# Tuning a nanobody against chorismate mutase

The target is a chorismate mutase from Gammaproteobacteria, an enzyme that converts chorismate to prephenate on the way to phenylalanine and tyrosine.

Target sequence: MTSENPLLALRDKISALDEELLVLLAKRRALAIEVGQAKLLSHRPVRDIDRERALLDRLIHLGKAHHLDAHYITRLFQLIIEDSVLTQQALLQQHLNNTPPSFGTHCVSWAERLLFSSRGAPVCRTSF

Starting nanobody: QVQLVESGGGLVQAGGSLRLSCVVSGSISNYYLYGWYRQAPGKQRELVAAISKDSTTGYVDSVKGRFTISKDNAKKTVYLQMNSLKPEDTADYFCNLVLDASTLRFVWGQGTQVTVSS

A model of the two together, with the target as the first chain:
Amino acid sequence: MTSENPLLALRDKISALDEELLVLLAKRRALAIEVGQAKLLSHRPVRDIDRERALLDRLIHLGKAHHLDAHYITRLFQLIIEDSVLTQQALLQQHLNNTPPSFGTHCVSWAERLLFSSRGAPVCRTSF
Amino acid sequence: QVQLVESGGGLVQAGGSLRLSCVVSGSISNYYLYGWYRQAPGKQRELVAAISKDSTTGYVDSVKGRFTISKDNAKKTVYLQMNSLKPEDTADYFCNLVLDASTLRFVWGQGTQVTVSS
Repeated sequence: MTSENPLLALRDKISALDEELLVLLAKRRALAIEVGQAKLLSHRPVRDIDRERALLDRLIHLGKAHHLDAHYITRLFQLIIEDSVLTQQALLQQHLNNTPPSFGTHCVSWAERLLFSSRGAPVCRTSF
Repeated sequence: QVQLVESGGGLVQAGGSLRLSCVVSGSISNYYLYGWYRQAPGKQRELVAAISKDSTTGYVDSVKGRFTISKDNAKKTVYLQMNSLKPEDTADYFCNLVLDASTLRFVWGQGTQVTVSS
């Protein structure tokens, strides 16, 4: 047996970095959820194209300082930003789907909604 | 199975106070945030207050300075202290939990009615 196997040592280092990356991605998603909640409280939209473009431009510049090409950074962060947008849209959609329909679109009476209040299942949701 | 049960609603005169409680039953490994929503007759449900896992709070403008959200992780309970109540605060109040699971999941309570008389 040999503890000098350089491939095994390098694989262990890569695995440790991958775990750190996953921790950071999880933390980033948690912040995106908090941003989505702040947008709900302040009535701001989820999509902000100018902010998303500015963020990506900044990440491309930062990536160059770390010897990461713009194509790599663009593809990577487009996936990460889309996850954040989808997460925030799910938060917004839960708010909208659990709101009683307006006067002309009620599926059940207001009294029935109070008696059968949601437990994570909206009244009058279209099946998806 | 995770369930939320609200309590503490009732009838109160304007200027009065109530404290709502939301007790979480079942196993939760992790979560993102709790929220209190309210829904008045004929109106859309609105988010009123939220508290993150790290205890960062946020409020809608109409309740800032009057309502306080808090939590007790050991008791798995979320509170909404409502002071200086107004008739416009009359609504059914719902607790909400955003779970940290393999997929994003939302859990709602049954609600507790708050009625503020003038």

The site is mostly helical, taking in target residues around I33 to L41 and T87 to N98, along with the loop that follows. The nanobody meets it with its three CDR loops and part of its framework. Numbering is sequential along each chain and follows no antibody scheme.

All structures and effects described here come from computation, and none from experiment. Every swap is in the binder, and each mutant is compared with the parent, the best design up to that point.

## 1. What happens with A50G and L104I?

In the starting design, A50 in CDR2 rests against target Q37, and L104 in CDR3 lies on target I33 and T87. The pair is predicted to strengthen binding, and this mutant becomes the parent.

The nanobody settles into a shifted position. G50 only grazes target Q37 and L41, while I104 meets target I33, A90 and L91 and makes a backbone hydrogen bond to Q94. Binder Y37 and Q44 gain hydrogen bonds to target H95 and the T99 backbone, respectively, though binder R45 loses its bond to H95. Trimming one side chain and reshaping another may allow a closer fit, but neither swap can be credited alone.

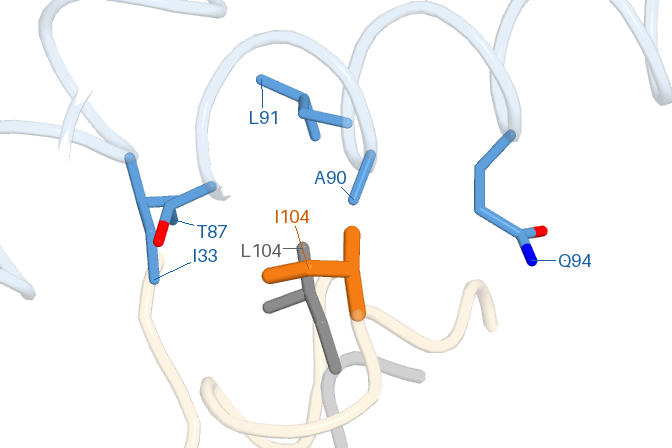
L104I beside target I33, T87, A90, L91 and Q94, with the old side chain gray, the new one orange and the target's residues blue. Each close-up shows one of several predicted models, with close polar atoms joined by dashes; the description keeps to bonds found in a majority of the models.

## 2. How does the parent respond to Y32M, L33H and G58L?

In CDR1, Y32 lies against target A30 and I33, and L33 against target I33, E34 and Q37. G58 in CDR2 brushes target L41. Predicted affinity falls sharply.

No reliable bound arrangement emerges, so there are no new contacts to read. A polar histidine may suit target I33 poorly, or leucine may not fit where glycine was.

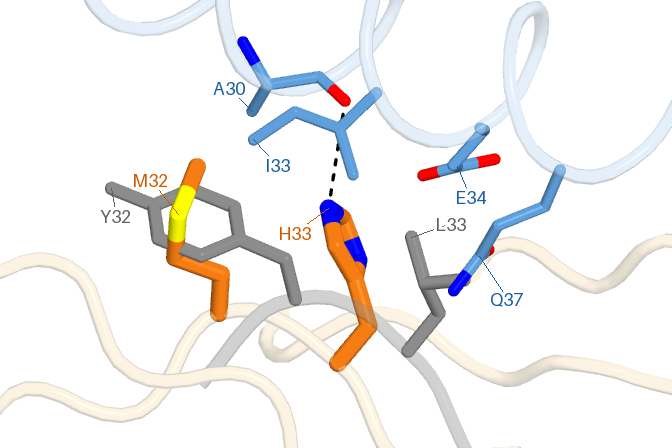
L33H and Y32M with target A30, I33, E34 and Q37.

## 3. What do the amides of G50N and I104Q do?

G50 skims target Q37 and L41. I104 sits among target I33, A90 and L91, its backbone bonded to Q94. These swaps are predicted to impair binding severely.

The model cannot place the nanobody with confidence. Glutamine probably finds few hydrogen-bond partners on that nonpolar patch, and asparagine may crowd position 50.

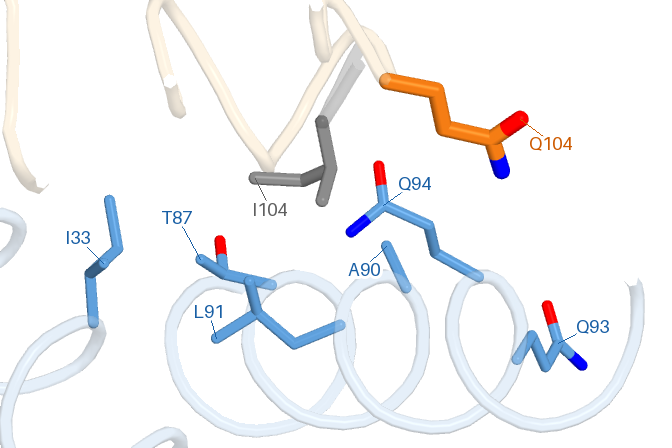
I104Q among target I33, T87, A90, L91, Q93 and Q94.

## 4. What comes of G50R, G58F and I104L?

Both glycines lightly touch target L41, and G50 also Q37, while I104 covers the patch at target I33, A90 and L91. Predicted affinity is much lower.

No dependable complex is found. Leucine at 104 was workable in the starting design, so the large side chains replacing the glycines are the likelier cause.

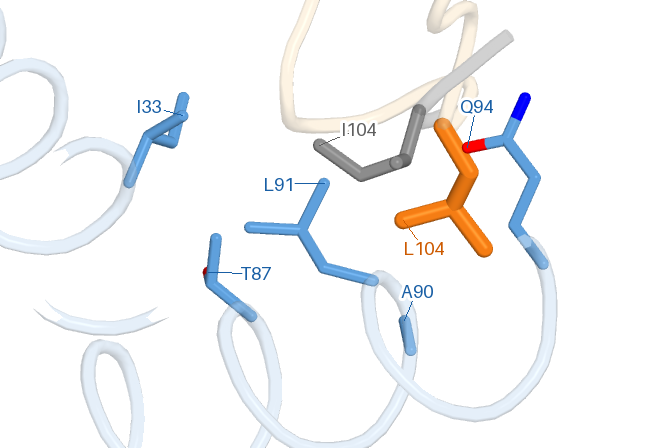
I104L with target I33, T87, A90, L91 and Q94.

## 5. How do Y32F, L33I and I104Q fare?

The old residues all converge on target I33. Y32 also reaches target A30, L33 reaches E34 and Q37, and I104 reaches A90 and L91. The combination is expected to hurt badly.

The binding mode is uncertain. The CDR1 swaps are chemically mild, and I104Q is shared with mutant 3, which points to a polar residue at 104 without proving it responsible.

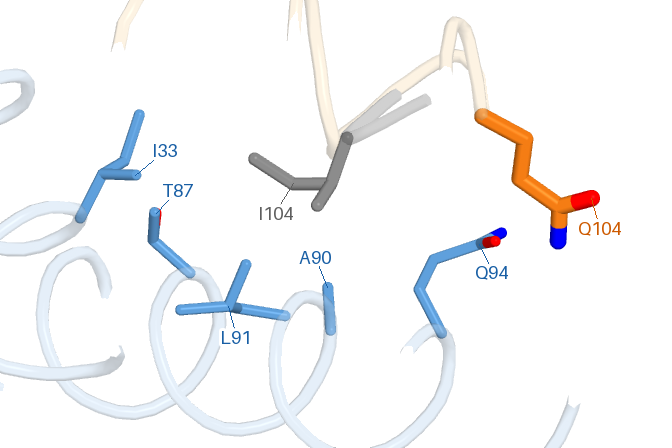
I104Q laid onto the parent's pose, near target I33, T87, A90, L91 and Q94.

## 6. What is the effect of V98E and F106Q in CDR3?

V98 leans on target L91, and the F106 ring spans target L91, Q94 and H95. Together the swaps are predicted to weaken binding greatly.

The nanobody has no convincing placement. Both swaps put polar groups against a leucine, where they would likely give up water with little in return.

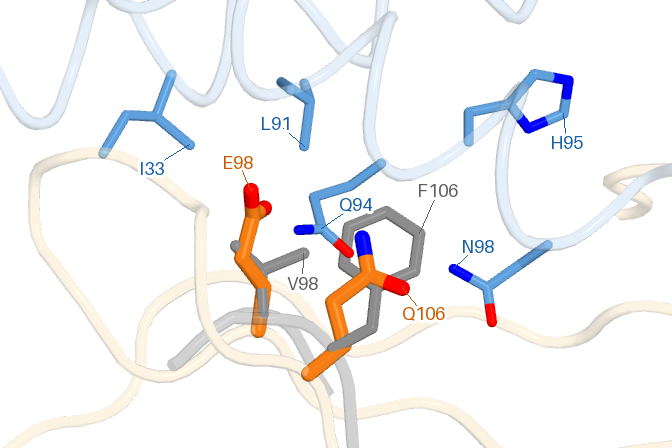
F106Q and V98E laid onto the parent's pose, with target I33, L91, Q94, H95 and N98.

## 7. Where do Y32P and T56R lead?

Y32 rests on target A30 and I33, whereas T56 in CDR2 has no lasting contact. Predicted affinity rises, and both swaps pass into the new parent.

R56 forms a salt bridge with target E34, and P32 keeps only a faint touch on target I33. Binder L33 now reaches target L91, and the backbone bond to target Q94 comes from F106 instead of I104. Binder V98 eases off L91. The charge pair is the most evident explanation, although proline may also steady CDR1.

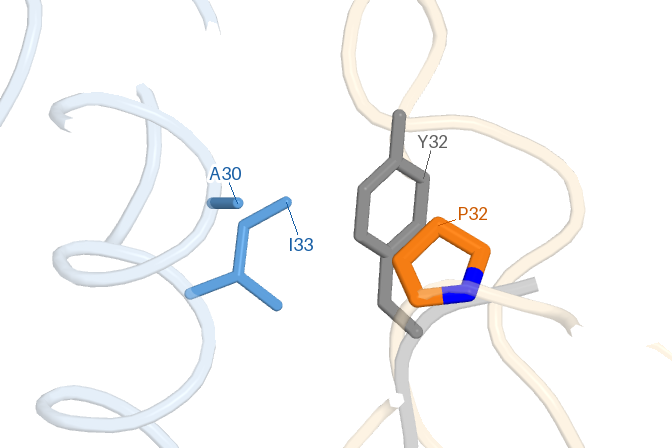
Y32P beside target A30 and I33.

## 8. What follows from L33T, I104F and F106S?

L33 contacts target I33, Q37 and L91. I104 lies on target I33, T87, A90 and L91, and F106 on target L91, Q94 and H95. There is a steep fall in predicted affinity.

No trustworthy pose remains. Threonine and serine remove much of the nonpolar surface around target L91, and a ring at 104 may be the wrong shape to replace it.

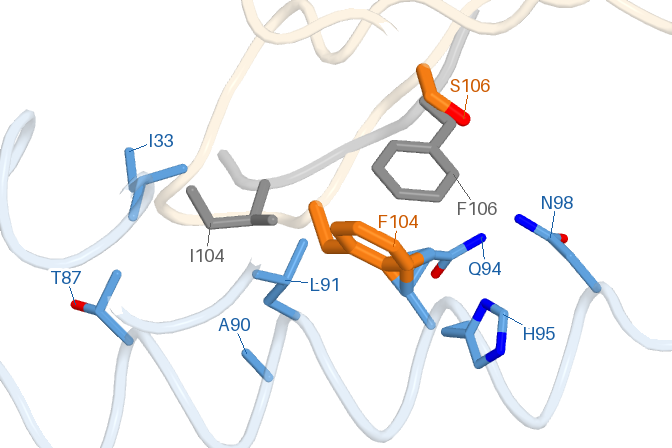
I104F and F106S with target I33, T87, A90, L91, Q94, H95 and N98.

## 9. What about Y34M with A101R?

Y34 in CDR1 hydrogen-bonds through the backbone with target Q37, and A101 in CDR3 just reaches target R29 and I33. The pair is predicted to impair binding heavily.

The complex cannot be modelled with confidence. A backbone bond need not depend on the side chain, so suspicion falls on the arginine, which would bring bulk and like charge toward target R29.

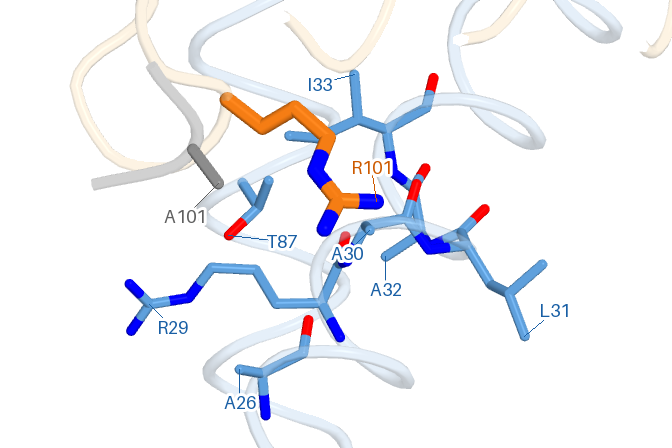
A101R laid onto the parent's pose, near target R29, A30, I33 and T87.

## 10. What changes with Y59A, A101Y and I104W?

Y59 in CDR2 grazes target L41, and A101 grazes target R29 and I33. I104 nestles among target I33, T87, A90 and L91. Predicted affinity is far lower.

The nanobody shifts. A59 still brushes L41 and Y101 lies on target R29 and A30, but W104 holds only T87 and A90. Binder L33 loses target L91, and binder Y37 loses its bond to target H95 and its contact with T99. The larger rings seem to lever the binder out of its earlier fit.

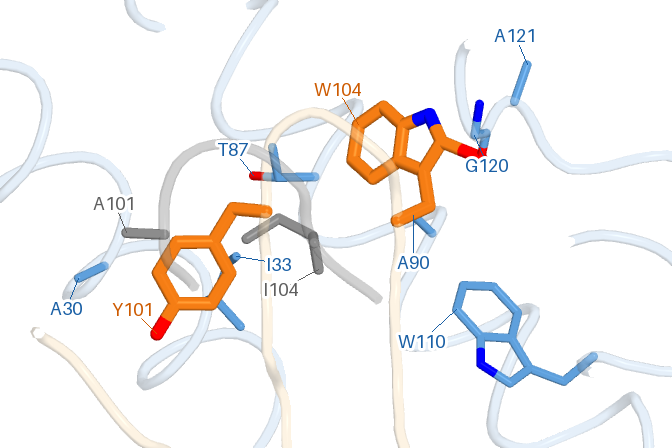
I104W and A101Y, with the old binder laid onto the new pose, near target A30, I33, T87 and A90.

## 11. Do D54E, D100S and R105K make a difference?

D54 in CDR2 sits near the like-charged target E34. In CDR3, D100 has no stable contact and R105 skims target Q94. The swaps are predicted to improve binding, and all three are carried forward.

E54 and S100 make no steady contact, and K105 still skims Q94. Less repulsion from target E34 is a plausible reason, though the swaps are not separated and no new contact accounts for the gain.

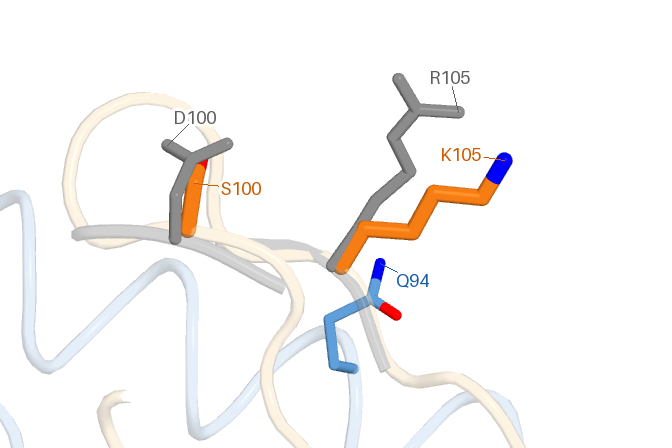
R105K and D100S with target Q94.

## 12. How do L33V, Y34M and S102G compare with the parent?

L33 touches target I33, Q37 and L91, Y34 has its backbone bond with target Q37, and S102 brushes target R29. This mutant is expected to hurt binding.

The shorter V33 keeps target I33 and Q37 but trades L91 for E34. M34 retains the backbone bond, and G102 loses contact. Binder P32 gains target A30 and I33, but binder L47 leaves Q37 and E54 comes near target E34. Lost packing, renewed repulsion or a looser CDR3 could each contribute.

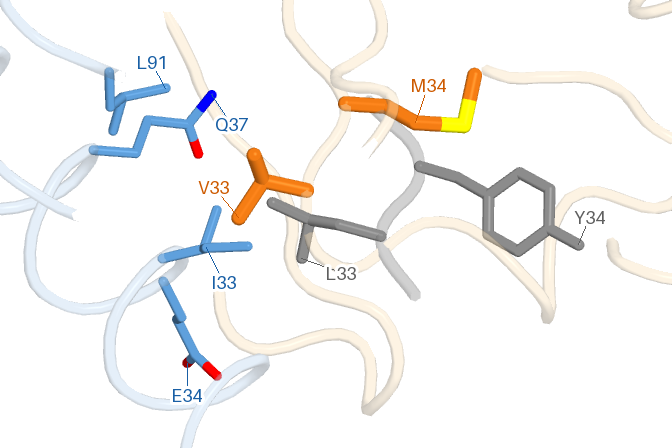
L33V and Y34M with target I33, E34, Q37 and L91.

## 13. What if L33V and Y34M come with S55G?

The parent's L33 again lies on target I33, Q37 and L91, and Y34 bonds with Q37. S55 in CDR2 has no regular contact. Predicted affinity is essentially unchanged, and the parent stays.

V33 and M34 behave as before, and G55 stays clear of the target. Binder S52 loses its hydrogen bond to target E34, while binder P32 and Q44 pick up target I33 and P100, respectively. Gains and losses may cancel. Methionine at 34 can evidently be tolerated, which adds to the case against A101R in mutant 9.

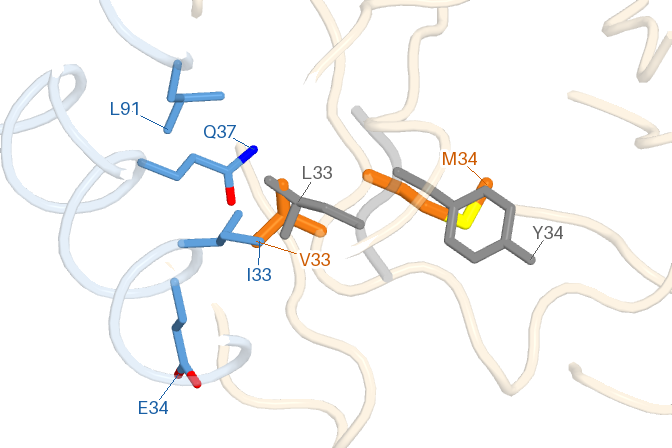
L33V and Y34M beside target I33, E34, Q37 and L91.

## 14. What results from G50E and V98P?

G50 lightly meets target Q37 and L41, and V98 now only grazes target L91. They are predicted to weaken binding drastically.

No credible pose is found. Proline may distort the base of CDR3. Glutamate joins asparagine and arginine in faring poorly at 50, suggesting limited room whatever the charge, though none was tried alone.

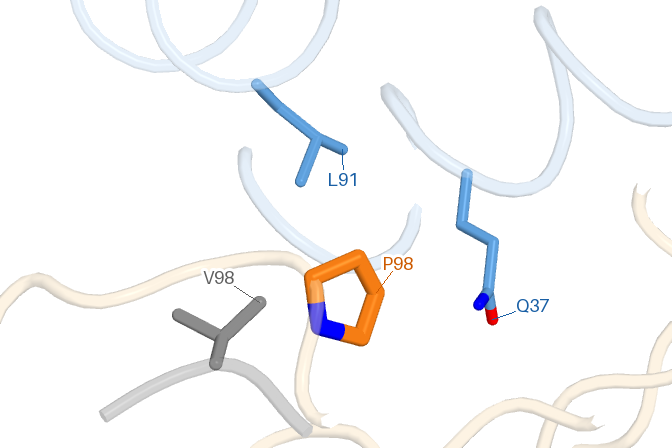
V98P laid onto the parent's pose, with target Q37 and L91.

## 15. What happens when A101N joins L33V and Y34M?

A101 sits at the fringe of target R29 and I33. L33 contacts target I33, Q37 and L91, and Y34 bonds with Q37. Predicted affinity falls.

N101 makes no lasting contact. V33 again misses target L91, M34 keeps its bond, and binder S52 loses its bond to target E34. These changes resemble those in mutant 13, so the contacts do not explain the difference. Still, every larger residue tried at 101 comes with lower predicted affinity.

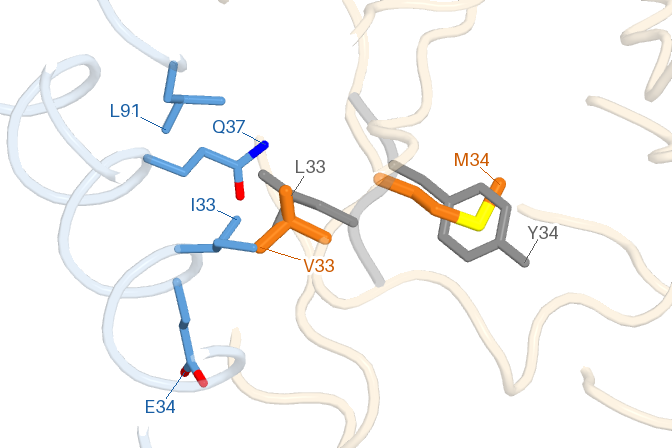
L33V and Y34M near target I33, E34, Q37 and L91.

## 16. What do the glycines of S55G, S102G and T103G do?

S55 and T103 have no consistent target contact, and S102 brushes target R29. The set is predicted to impair binding.

None of the glycines holds the target. The backbone bond between binder Y34 and target Q37 disappears, despite added packing by binder P32, Q44 and V98. Adjacent glycines may loosen CDR3 just before I104, and S102G is shared with mutant 12.

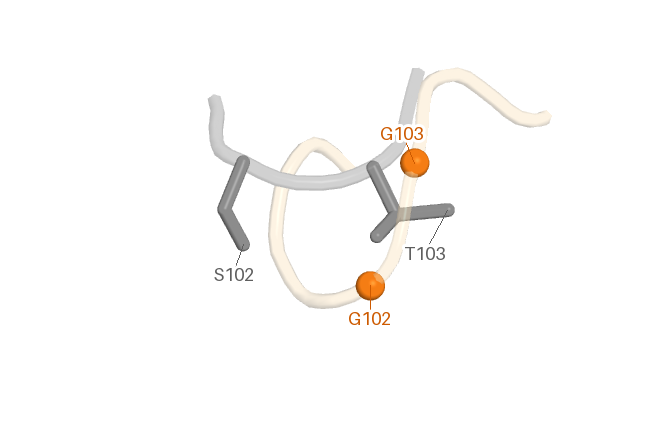
S102G and T103G, with the old binder laid onto the new pose and no target residue close enough to draw.

## Which design comes out best?

Mutant 11 does, carrying Y32P, A50G, D54E, T56R, D100S, L104I and R105K. Its predicted affinity is much higher than the starting design's, and its modelled interface is moderately confident.

Final sequence: QVQLVESGGGLVQAGGSLRLSCVVSGSISNYPLYGWYRQAPGKQRELVAGISKESRTGYVDSVKGRFTISKDNAKKTVYLQMNSLKPEDTADYFCNLVLSASTIKFVWGQGTQVTVSS

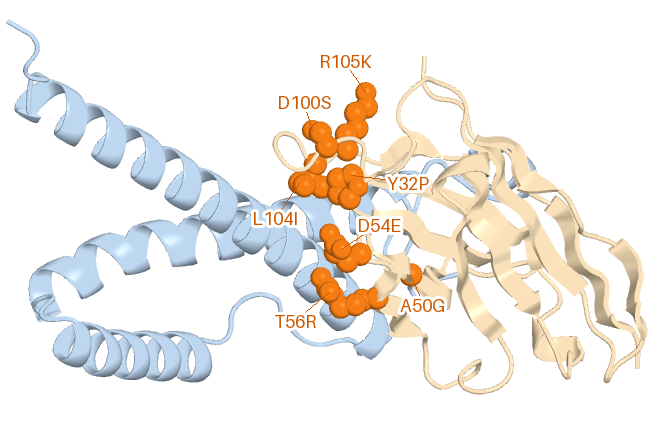
The whole final complex, with the target pale blue, the binder pale orange and the side chains that differ from the start as orange spheres.

## What does this target want from a binder?

The predictions favor a nonpolar core over target I33, A90 and L91: a medium aliphatic residue at binder 104, leucine or perhaps valine at 33, and phenylalanine at 106. Near target E34, they favor arginine at 56 and the hydrogen-bonding S52, with acidic side chains kept at a distance.

The framework matters in the model too. Binder L47 covers target Q37, L40 and L41, while binder Y37, Q44 and W108 hydrogen-bond to target H95, the T99 backbone and N98, respectively.

The predictions disfavor larger side chains at binder 50, 58 and 101, polar replacements in the core, big rings at 104, glutamate or proline at 98, and extra glycines in CDR3. Because every mutant combines swaps, these preferences are inferred from patterns across them.